# Designing a nanobody against SecB

The target is the preprotein translocase subunit SecB from Nitrospirota: MDIIEKIKDIDCYLKSITASRPAIIPENSIKEVEIKRDVSHEFALPGDKSDHFSIEVTDRITFTPDEGPFQIEVIIGASIVLIEALSPGDITNLISTKKNILSLINQCLPHSSAIIAHITDKMGFSPMIFSSRIALREYEINNESRLSNR

The starting nanobody, numbered sequentially along its chain: QVQLVESGGGLVQAGGSLRLSCAASGNIYGINSMGWYRQTPGSQRELVATIEEGENGKAGNTNYVDSVKGRFTISGDNAKNTVYLQMSSLKPEDTAVYYCNLKLESDDADTYKMYWGQGTQVTVSS

The predicted pose of the binder on its target:
């Protein structure tokens, strides 16, 4: 079941930004560090039959194996309005597939990607530009580390 | 494979000048930024200055921590993958290990690579 066919409207909003320049870097830190995007999500489901539910998408920059010179986390909330009211169990079934979860996450990523680019630029770094969309095939090839369920 | 070669550190009297150099070698693709950080024992590593990759013949943007504005100048030579930090009007509080930093874009989606140099000591005597 494709969740897009069930959606009447989506309203995205910025829930929070956490950013800091100072990071604790050991004096003998490893020479090479990989910087990756880590995306996670959390649903808020209604307690009874409802025509709406919500998702929060957390988009953060991570460093491996050592900590980096900054920390950034952006949380985008989305209020999802369905074309018809569904039971909590039916909503859970809709969001039980990676395809449907990614469809909802990808509604949020354009917002968080833009914010991360702006904030990295203002923190004294070149803008770091991350994809506004994650494809299911790309997720399956490139490891779960870019997309995780809390 | 990527190496950063730093030079130009040393001992200098307050009010003096030093020029740091950092050359990046190896498989250098997609430079996002180069720059300098500094650290004293037991403290966090602090941004000093960065220079972004320029576009269309324009020099890239530069950024400085407030404490060095007007005294330090970062510049780059894109043909040599090299960044310089001209330090003038040096103060005892500028004493630190200075680290070169290189950030590269990656062909892998949503990934960057970041590199640190080994550090070069700058000591400013009063």
């Amino acid at each position: 079941m494709d969740i897009i066919e069930k959606i009447k409207d989506i309203d995205c909003y910025l829930k929070s930004i956490t950013a800091s320049r100072p990071a604790i870097i050991p004096e003998n830190s490893i020479k090479e560090v990989e910087i990756k995007r880590d995306v996670s999500h959390e649903f808020a489901l209604p307690g009874d039959k409802s025509d709406h539910f919500s998702i929060e998408v957390t988009d953060r920059i991570t460093f491996t194996p050592d900590e980096g010179p900054f920390q950034i986390e952006v949380i985008i909330g989305a209020s999802i309005v369905l074309i018809e009211a569904l039971s909590p169990g039916d909503i859970t079934n809709l969001i039980s597939t990676k395809k449907n979860i990614l469809s909802l996450i990808n509604q949020c990523l354009p917002h968080s990607s833009a914010i991360i680019a702006h904030i990295t630029d203002k923190m004294g770094f070149s803008p770091m530009i991350f994809s506004s969309r994650i494809a299911l095939r790309e997720y399956e090839i490139n490891n779960e580390s870019r997309l995780s369920n809390r | 494979q990527v190496q950063l070669v730093e030079s130009g550190g040393g001992l200098v009297q307050a009010g003096g000048s030093l020029r740091l150099s950092c050359a990046a070698s190896g498989n250098i693709y997609g430079i996002n930024s180069m720059g300098w950080y500094r650290q004293t024992p037991g403290s966090q590593r602090e941004l000093v200055a960065t220079i972004e990759e320029g576009e269309n013949g324009k020099a890239g943007n530069t950024n400085y921590v407030d404490s060095v504005k007007g005294r330090f100048t970062i510049s780059g030579d894109n043909a040599k993958n090299t960044v310089y930090l001209q330090m003038s009007s040096l103060k005892p509080e500028d004493t630190a290990v200075y680290y070169c930093n290189l950030k590269l874009e990656s062909d892998d989606a949503d990934t960057y690579k970041m590199y640190w140099g080994q550090g070069t000591q700058v000591t400013v005597s009063s």

Every structure and outcome here is a computed prediction, and none comes from an assay.

## CDR3 and its supporting contacts

Is the nanobody predicted to bind better with glutamate 53 to leucine and aspartate 110 to isoleucine? Its Glu53, in CDR2, only grazes the target's Ser126. Asp110, in CDR3, forms a salt bridge and a backbone hydrogen bond with the target's Arg37, hydrogen-bonds to Ser131 and rests against Phe130.

No, predicted binding is far worse, with no reliable pose. Isoleucine can supply neither the charge nor the side-chain hydrogen bonds, a likely cause. The starting design remains the incumbent, the best so far.

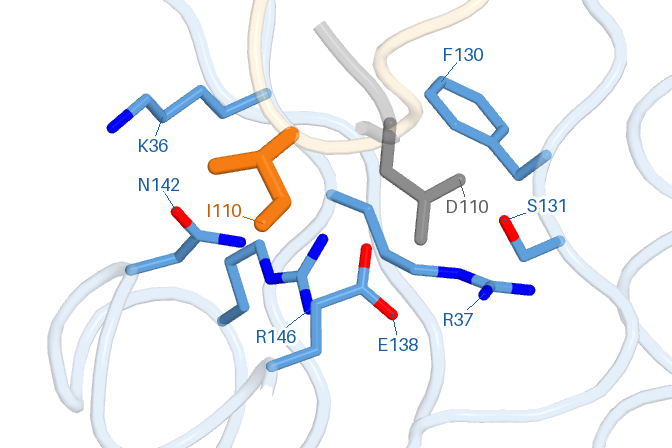
Aspartate 110 to isoleucine, overlaid on the incumbent's pose near Arg37, Phe130 and Ser131, with the old side chain gray, the new one orange and target residues blue. The close-ups each come from a single predicted structure, whose polar contacts are dashed; the discussion ignores those that don't recur across predictions.

So if we introduce tyrosine 112 to glycine and tyrosine 115 to proline, does modelled binding go down? The binder's Tyr112 lies against the target's Ile35, Met128 and Phe130, and hydrogen-bonds to the backbones of Ile35 and Ile129. Tyr115 leans on the target's Glu32.

Yes, it is predicted to drop sharply, leaving no dependable complex. Glycine removes a large buried ring, and proline may distort a stretch that pairs with a target strand. The incumbent stays.

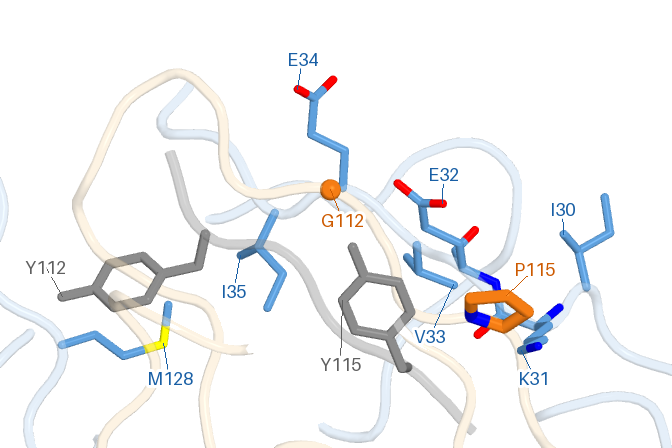
Tyrosine 112 to glycine and tyrosine 115 to proline, overlaid on the incumbent's pose beside the target's Glu32, Ile35 and Met128.

Do aspartate 110 to asparagine and tyrosine 115 to leucine hurt computed binding? These positions meet the target's Arg37, Phe130 and Ser131, and its Glu32, respectively.

Yes, they hurt predicted binding, and neither is kept. Leu115 still touches Glu32. Asn110 keeps its packing and backbone bond with Arg37, but loses the salt bridge and its hold on Phe130 and Ser131. Since asparagine is nearly aspartate's shape, the missing charge is a plausible explanation.

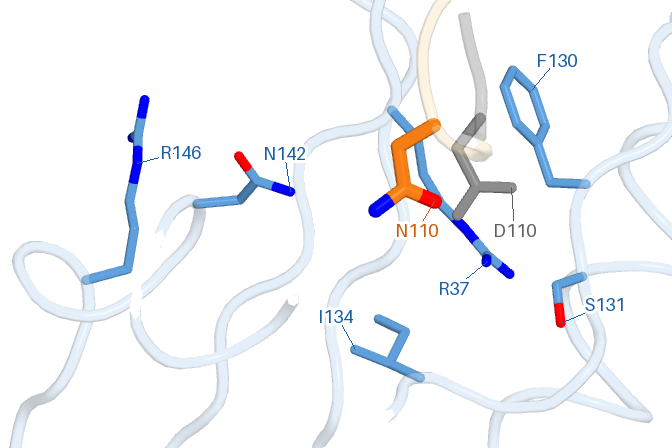
Aspartate 110 to asparagine, with the target's Arg37, Phe130 and Ser131.

Do lysine 103 to threonine and aspartate 110 to proline give better predicted affinity than the incumbent has? Lys103, in CDR3, lies on the target's Ile35 and Met128, while Asp110 pairs with Arg37.

No, expected affinity is much poorer, and the binder finds no convincing placement. Threonine may be too short to reach the hydrophobic pair, and proline lacks both a charge and a backbone NH. Both are discarded.

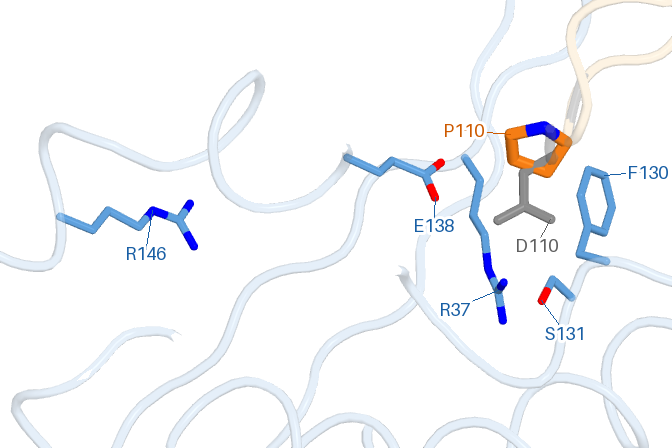
Aspartate 110 to proline, near the target's Arg37, Phe130 and Ser131.

Is modelled complex formation favoured or disfavoured by threonine 50 to asparagine and tyrosine 112 to asparagine? Thr50, in CDR2, hydrogen-bonds to the backbone of the target's Gly124. Tyr112 covers the target's Ile35, Met128 and Phe130.

It is strongly disfavoured in the prediction, with no trustworthy pose, so the incumbent stands. A small polar amide is probably a poor substitute for a ring on that greasy patch, though position 50 may contribute too.

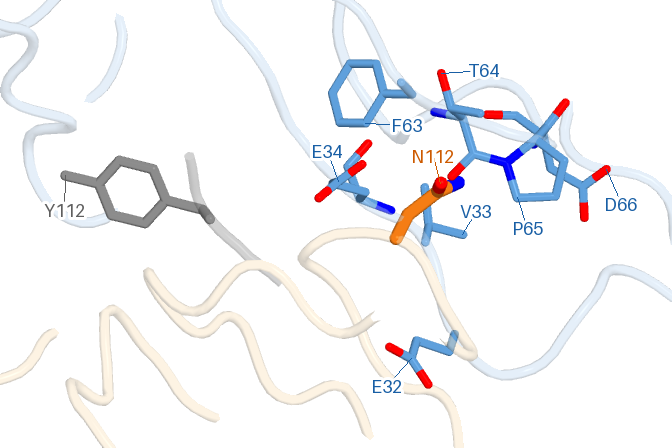
Tyrosine 112 to asparagine, overlaid on the incumbent's pose, with the target's Glu32, Val33, Glu34 and Phe63.

Is the nanobody expected to bind better with alanine 109 to tyrosine and aspartate 110 to leucine? Ala109 just brushes the target's Glu138, next to Asp110's bonds with Arg37 and Ser131.

No, modelled binding is much worse and the pose uncertain. As with isoleucine, a hydrocarbon at 110 cannot satisfy those polar partners, and the tyrosine may add crowding. Neither replacement survives.

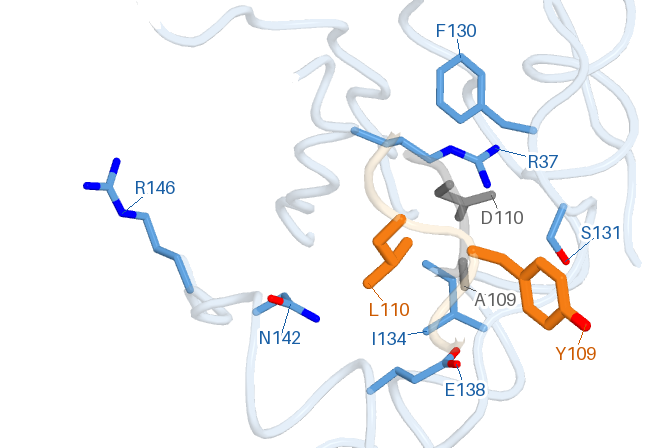
Alanine 109 to tyrosine and aspartate 110 to leucine, near the target's Arg37, Ser131 and Glu138.

## Where CDR1 and CDR2 join CDR3

If we introduce asparagine 32 to tyrosine and methionine 114 to phenylalanine, does predicted binding go down? The binder's Asn32, in CDR1, hydrogen-bonds to the target's Ser126 and the backbone of Pro127. Met114 pairs its backbone with the target's Val33 and nestles among Val33, Ile35, Phe63 and Pro69.

Yes, computed binding falls steeply, and no clear pose emerges. Rigid rings may not fit where a small amide and a flexible methionine do. The incumbent is unchanged.

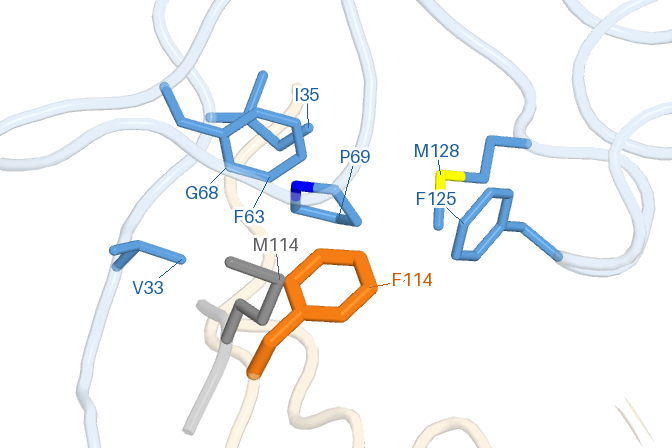
Methionine 114 to phenylalanine, among the target's Val33, Ile35, Phe63 and Pro69.

Do glutamate 52 to leucine and tyrosine 112 to valine hurt modelled binding? Glu52, in CDR2, touches the target's Ser126 and sits near the like-charged Asp121. Tyr112 spans the target's Ile35, Met128 and Phe130.

Yes, they hurt badly in the prediction, with no credible docking, and both are dropped. Removing a repulsion ought to help, so suspicion falls on Val112, which is hydrophobic but lacks tyrosine's reach and hydroxyl.

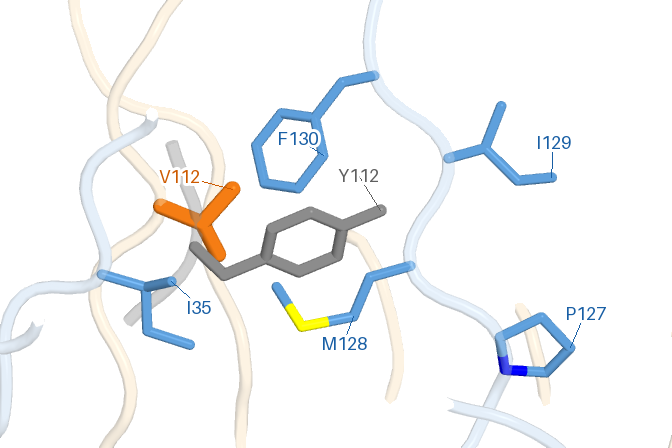
Tyrosine 112 to valine, beside the target's Ile35, Met128, Ile129 and Phe130.

Do alanine 109 to glycine and aspartate 110 to glycine improve on the incumbent's computed affinity? Ala109 has a marginal contact with the target's Glu138, and Asp110 holds Arg37 and Ser131.

No, predicted affinity is far poorer, without a settled pose. The carboxylate is gone again, and adjacent glycines probably loosen the loop. The incumbent holds.

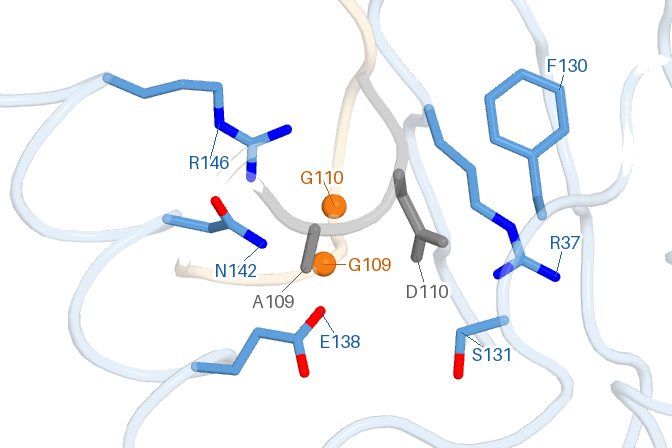
Alanine 109 and aspartate 110 to glycine, near the target's Arg37, Ser131 and Glu138.

Is predicted complex formation favoured or disfavoured by asparagine 32 to serine and alanine 109 to glycine? Asn32 bonds to the target's Ser126 and Pro127, while Ala109 hardly meets its Glu138.

The model strongly disfavours it and gives no reliable arrangement, so neither is retained. Serine may fall short of Pro127, or glycine may leave CDR3 too mobile, but the contacts alone don't explain so large a loss.

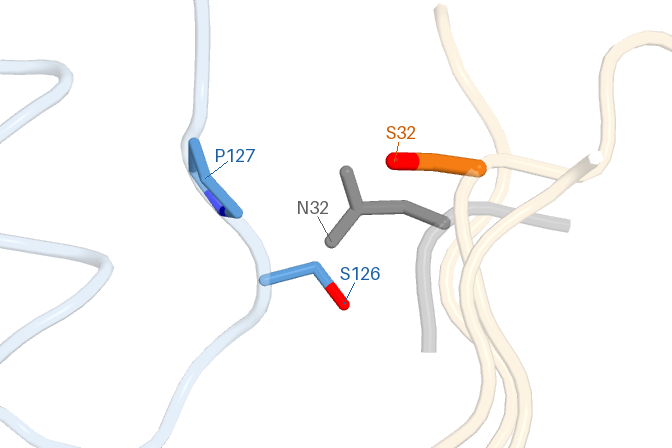
Asparagine 32 to serine, beside the target's Ser126 and Pro127.

## Around the target's Phe125 loop

Is the nanobody predicted to bind better with threonine 50 to histidine and lysine 103 to isoleucine? Thr50 bonds to the backbone of the target's Gly124, and Lys103 rests on its Ile35 and Met128.

Yes, predicted binding is better, and this becomes the incumbent. His50 trades the hydrogen bond for packing on Phe125, while Ile103 keeps both of lysine's contacts and adds Phe125. The binder's Ser33 also reaches that ring as its Tyr37 lets go. Covering Phe125 and removing a charge from a hydrophobic patch probably help, though the credit cannot be divided.

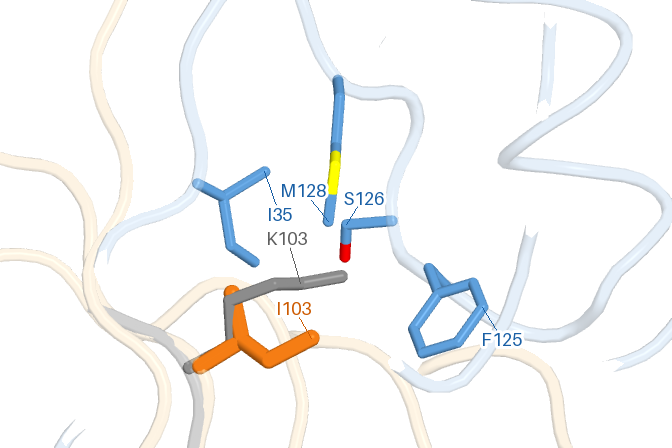
Lysine 103 to isoleucine, with the target's Ile35, Phe125 and Met128.

So if we introduce isoleucine 103 to leucine and tyrosine 115 to aspartate, does computed binding go down? Ile103 touches the target's Ile35, Phe125 and Met128, and Tyr115 lies against its Glu32.

Yes, it is expected to plunge, and no firm pose remains. Asp115 would put a negative charge beside Glu32, and leucine's different branching may fit less well. The incumbent keeps Ile103 and Tyr115.

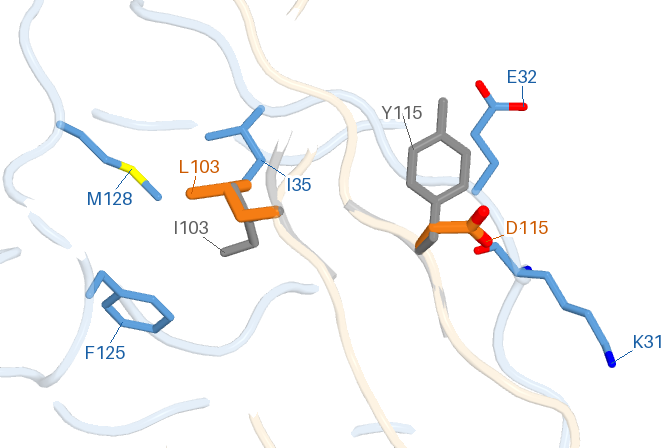
Isoleucine 103 to leucine and tyrosine 115 to aspartate, overlaid on the incumbent's pose near the target's Glu32, Ile35, Phe125 and Met128.

Do asparagine 32 to methionine and serine 33 to tryptophan hurt predicted binding? In the incumbent, Asn32 hydrogen-bonds to the target's Ser126, and Ser33 sits against its Phe125.

Yes, modelled binding suffers heavily, and both are rejected. Met32 keeps a backbone bond to Ser126 and reaches Met128, and Trp33 touches Gly124 and Phe125. However, the binder's His50 and Glu52 lose Phe125, and Glu52 loses its bond to Ser126's backbone. The added bulk seems to displace CDR2.

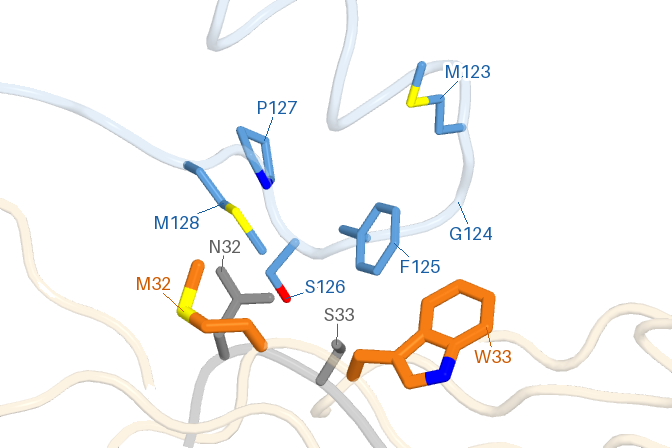
Asparagine 32 to methionine and serine 33 to tryptophan, along the target's Gly124, Phe125, Ser126 and Met128.

Do glutamate 52 to lysine and glutamate 53 to alanine give better expected affinity than the incumbent has? Glu52 now touches the target's Phe125 and hydrogen-bonds to Ser126, but remains close to Asp121. Glu53 bonds to Ser126 through its backbone.

Yes, predicted affinity is better, and the pair joins the incumbent. Lys52 forms a salt bridge with Asp121 and lies along Gly124, Phe125 and Ser126, while Ala53 only skims Ser126. Turning repulsion into attraction is the likely gain, although shedding the second acid may also help.

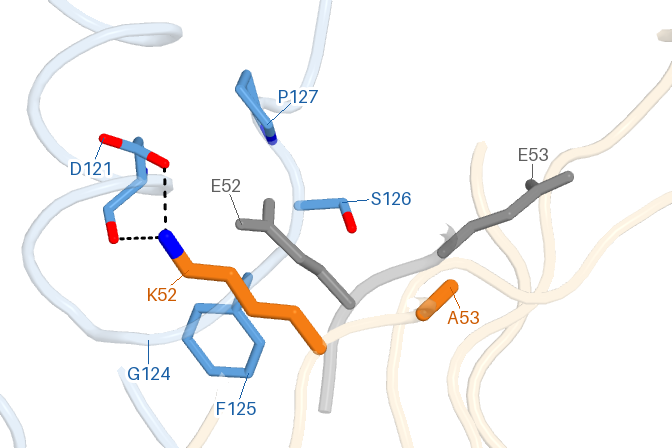
Glutamate 52 to lysine and glutamate 53 to alanine, near the target's Asp121, Gly124, Phe125 and Ser126.

Is computed complex formation favoured or disfavoured by histidine 50 to phenylalanine and alanine 109 to proline? In this incumbent, His50 packs against the target's Phe125 and hydrogen-bonds to the backbone of Gly124. Ala109 has no consistent partner.

The prediction favours it, and both are carried forward. Phe50 keeps the Phe125 contact without the hydrogen bond, and Pro109 lightly touches the target's Glu138. The contacts don't explain the gain, but a less polar ring may suit Phe125, and proline may stiffen CDR3.

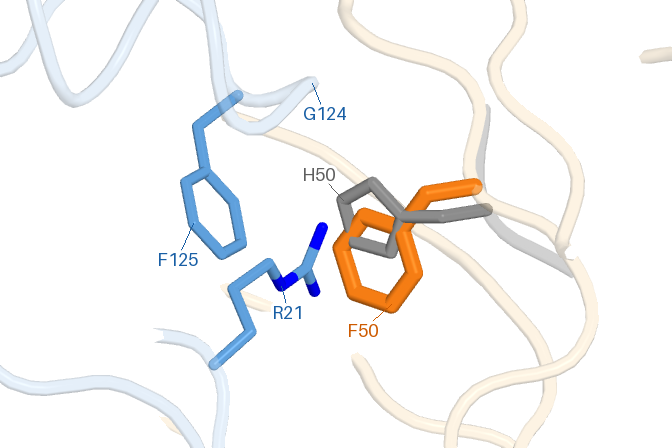
Histidine 50 to phenylalanine, with the target's Arg21, Gly124 and Phe125.

## What SecB wants from a binder

The best design overall carries Phe50, Lys52, Ala53, Ile103 and Pro109. It is predicted to bind far better than the start, through a confidently modelled interface.

Its sequence is: QVQLVESGGGLVQAGGSLRLSCAASGNIYGINSMGWYRQTPGSQRELVAFIKAGENGKAGNTNYVDSVKGRFTISGDNAKNTVYLQMSSLKPEDTAVYYCNLILESDDPDTYKMYWGQGTQVTVSS

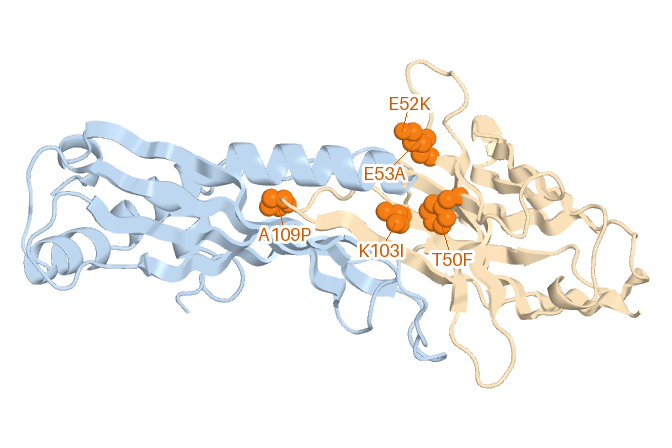
The final complex, with the target pale blue, the binder pale orange and side chains that differ from the start as orange spheres.

The predictions favour a CDR3 that runs along the target's strand, with the backbones of binder Tyr112, Met114 and framework Trp116 bonding to target Ile35, Val33 and Lys31. They favour aspartate at 110 for the target's Arg37 and Ser131, tyrosine at 112 over its Ile35, Met128 and Phe130, and flexible methionine at 114. The binder's Lys113 and Tyr115 meet the target's Glu32.

Around the target's Phe125, they favour hydrophobic cover from binder Phe50 and Ile103, a positive charge at 52 facing target Asp121, and compact Asn32 and Ser33. Proline appears to suit 109, alongside the aspartate.

They argue against removing the charge at 110, shrinking 112, adding bulk to CDR1, putting glycine at 109, or placing acids beside the target's Glu32 and Asp121. Because every round changes two residues, each single-position preference remains an inference.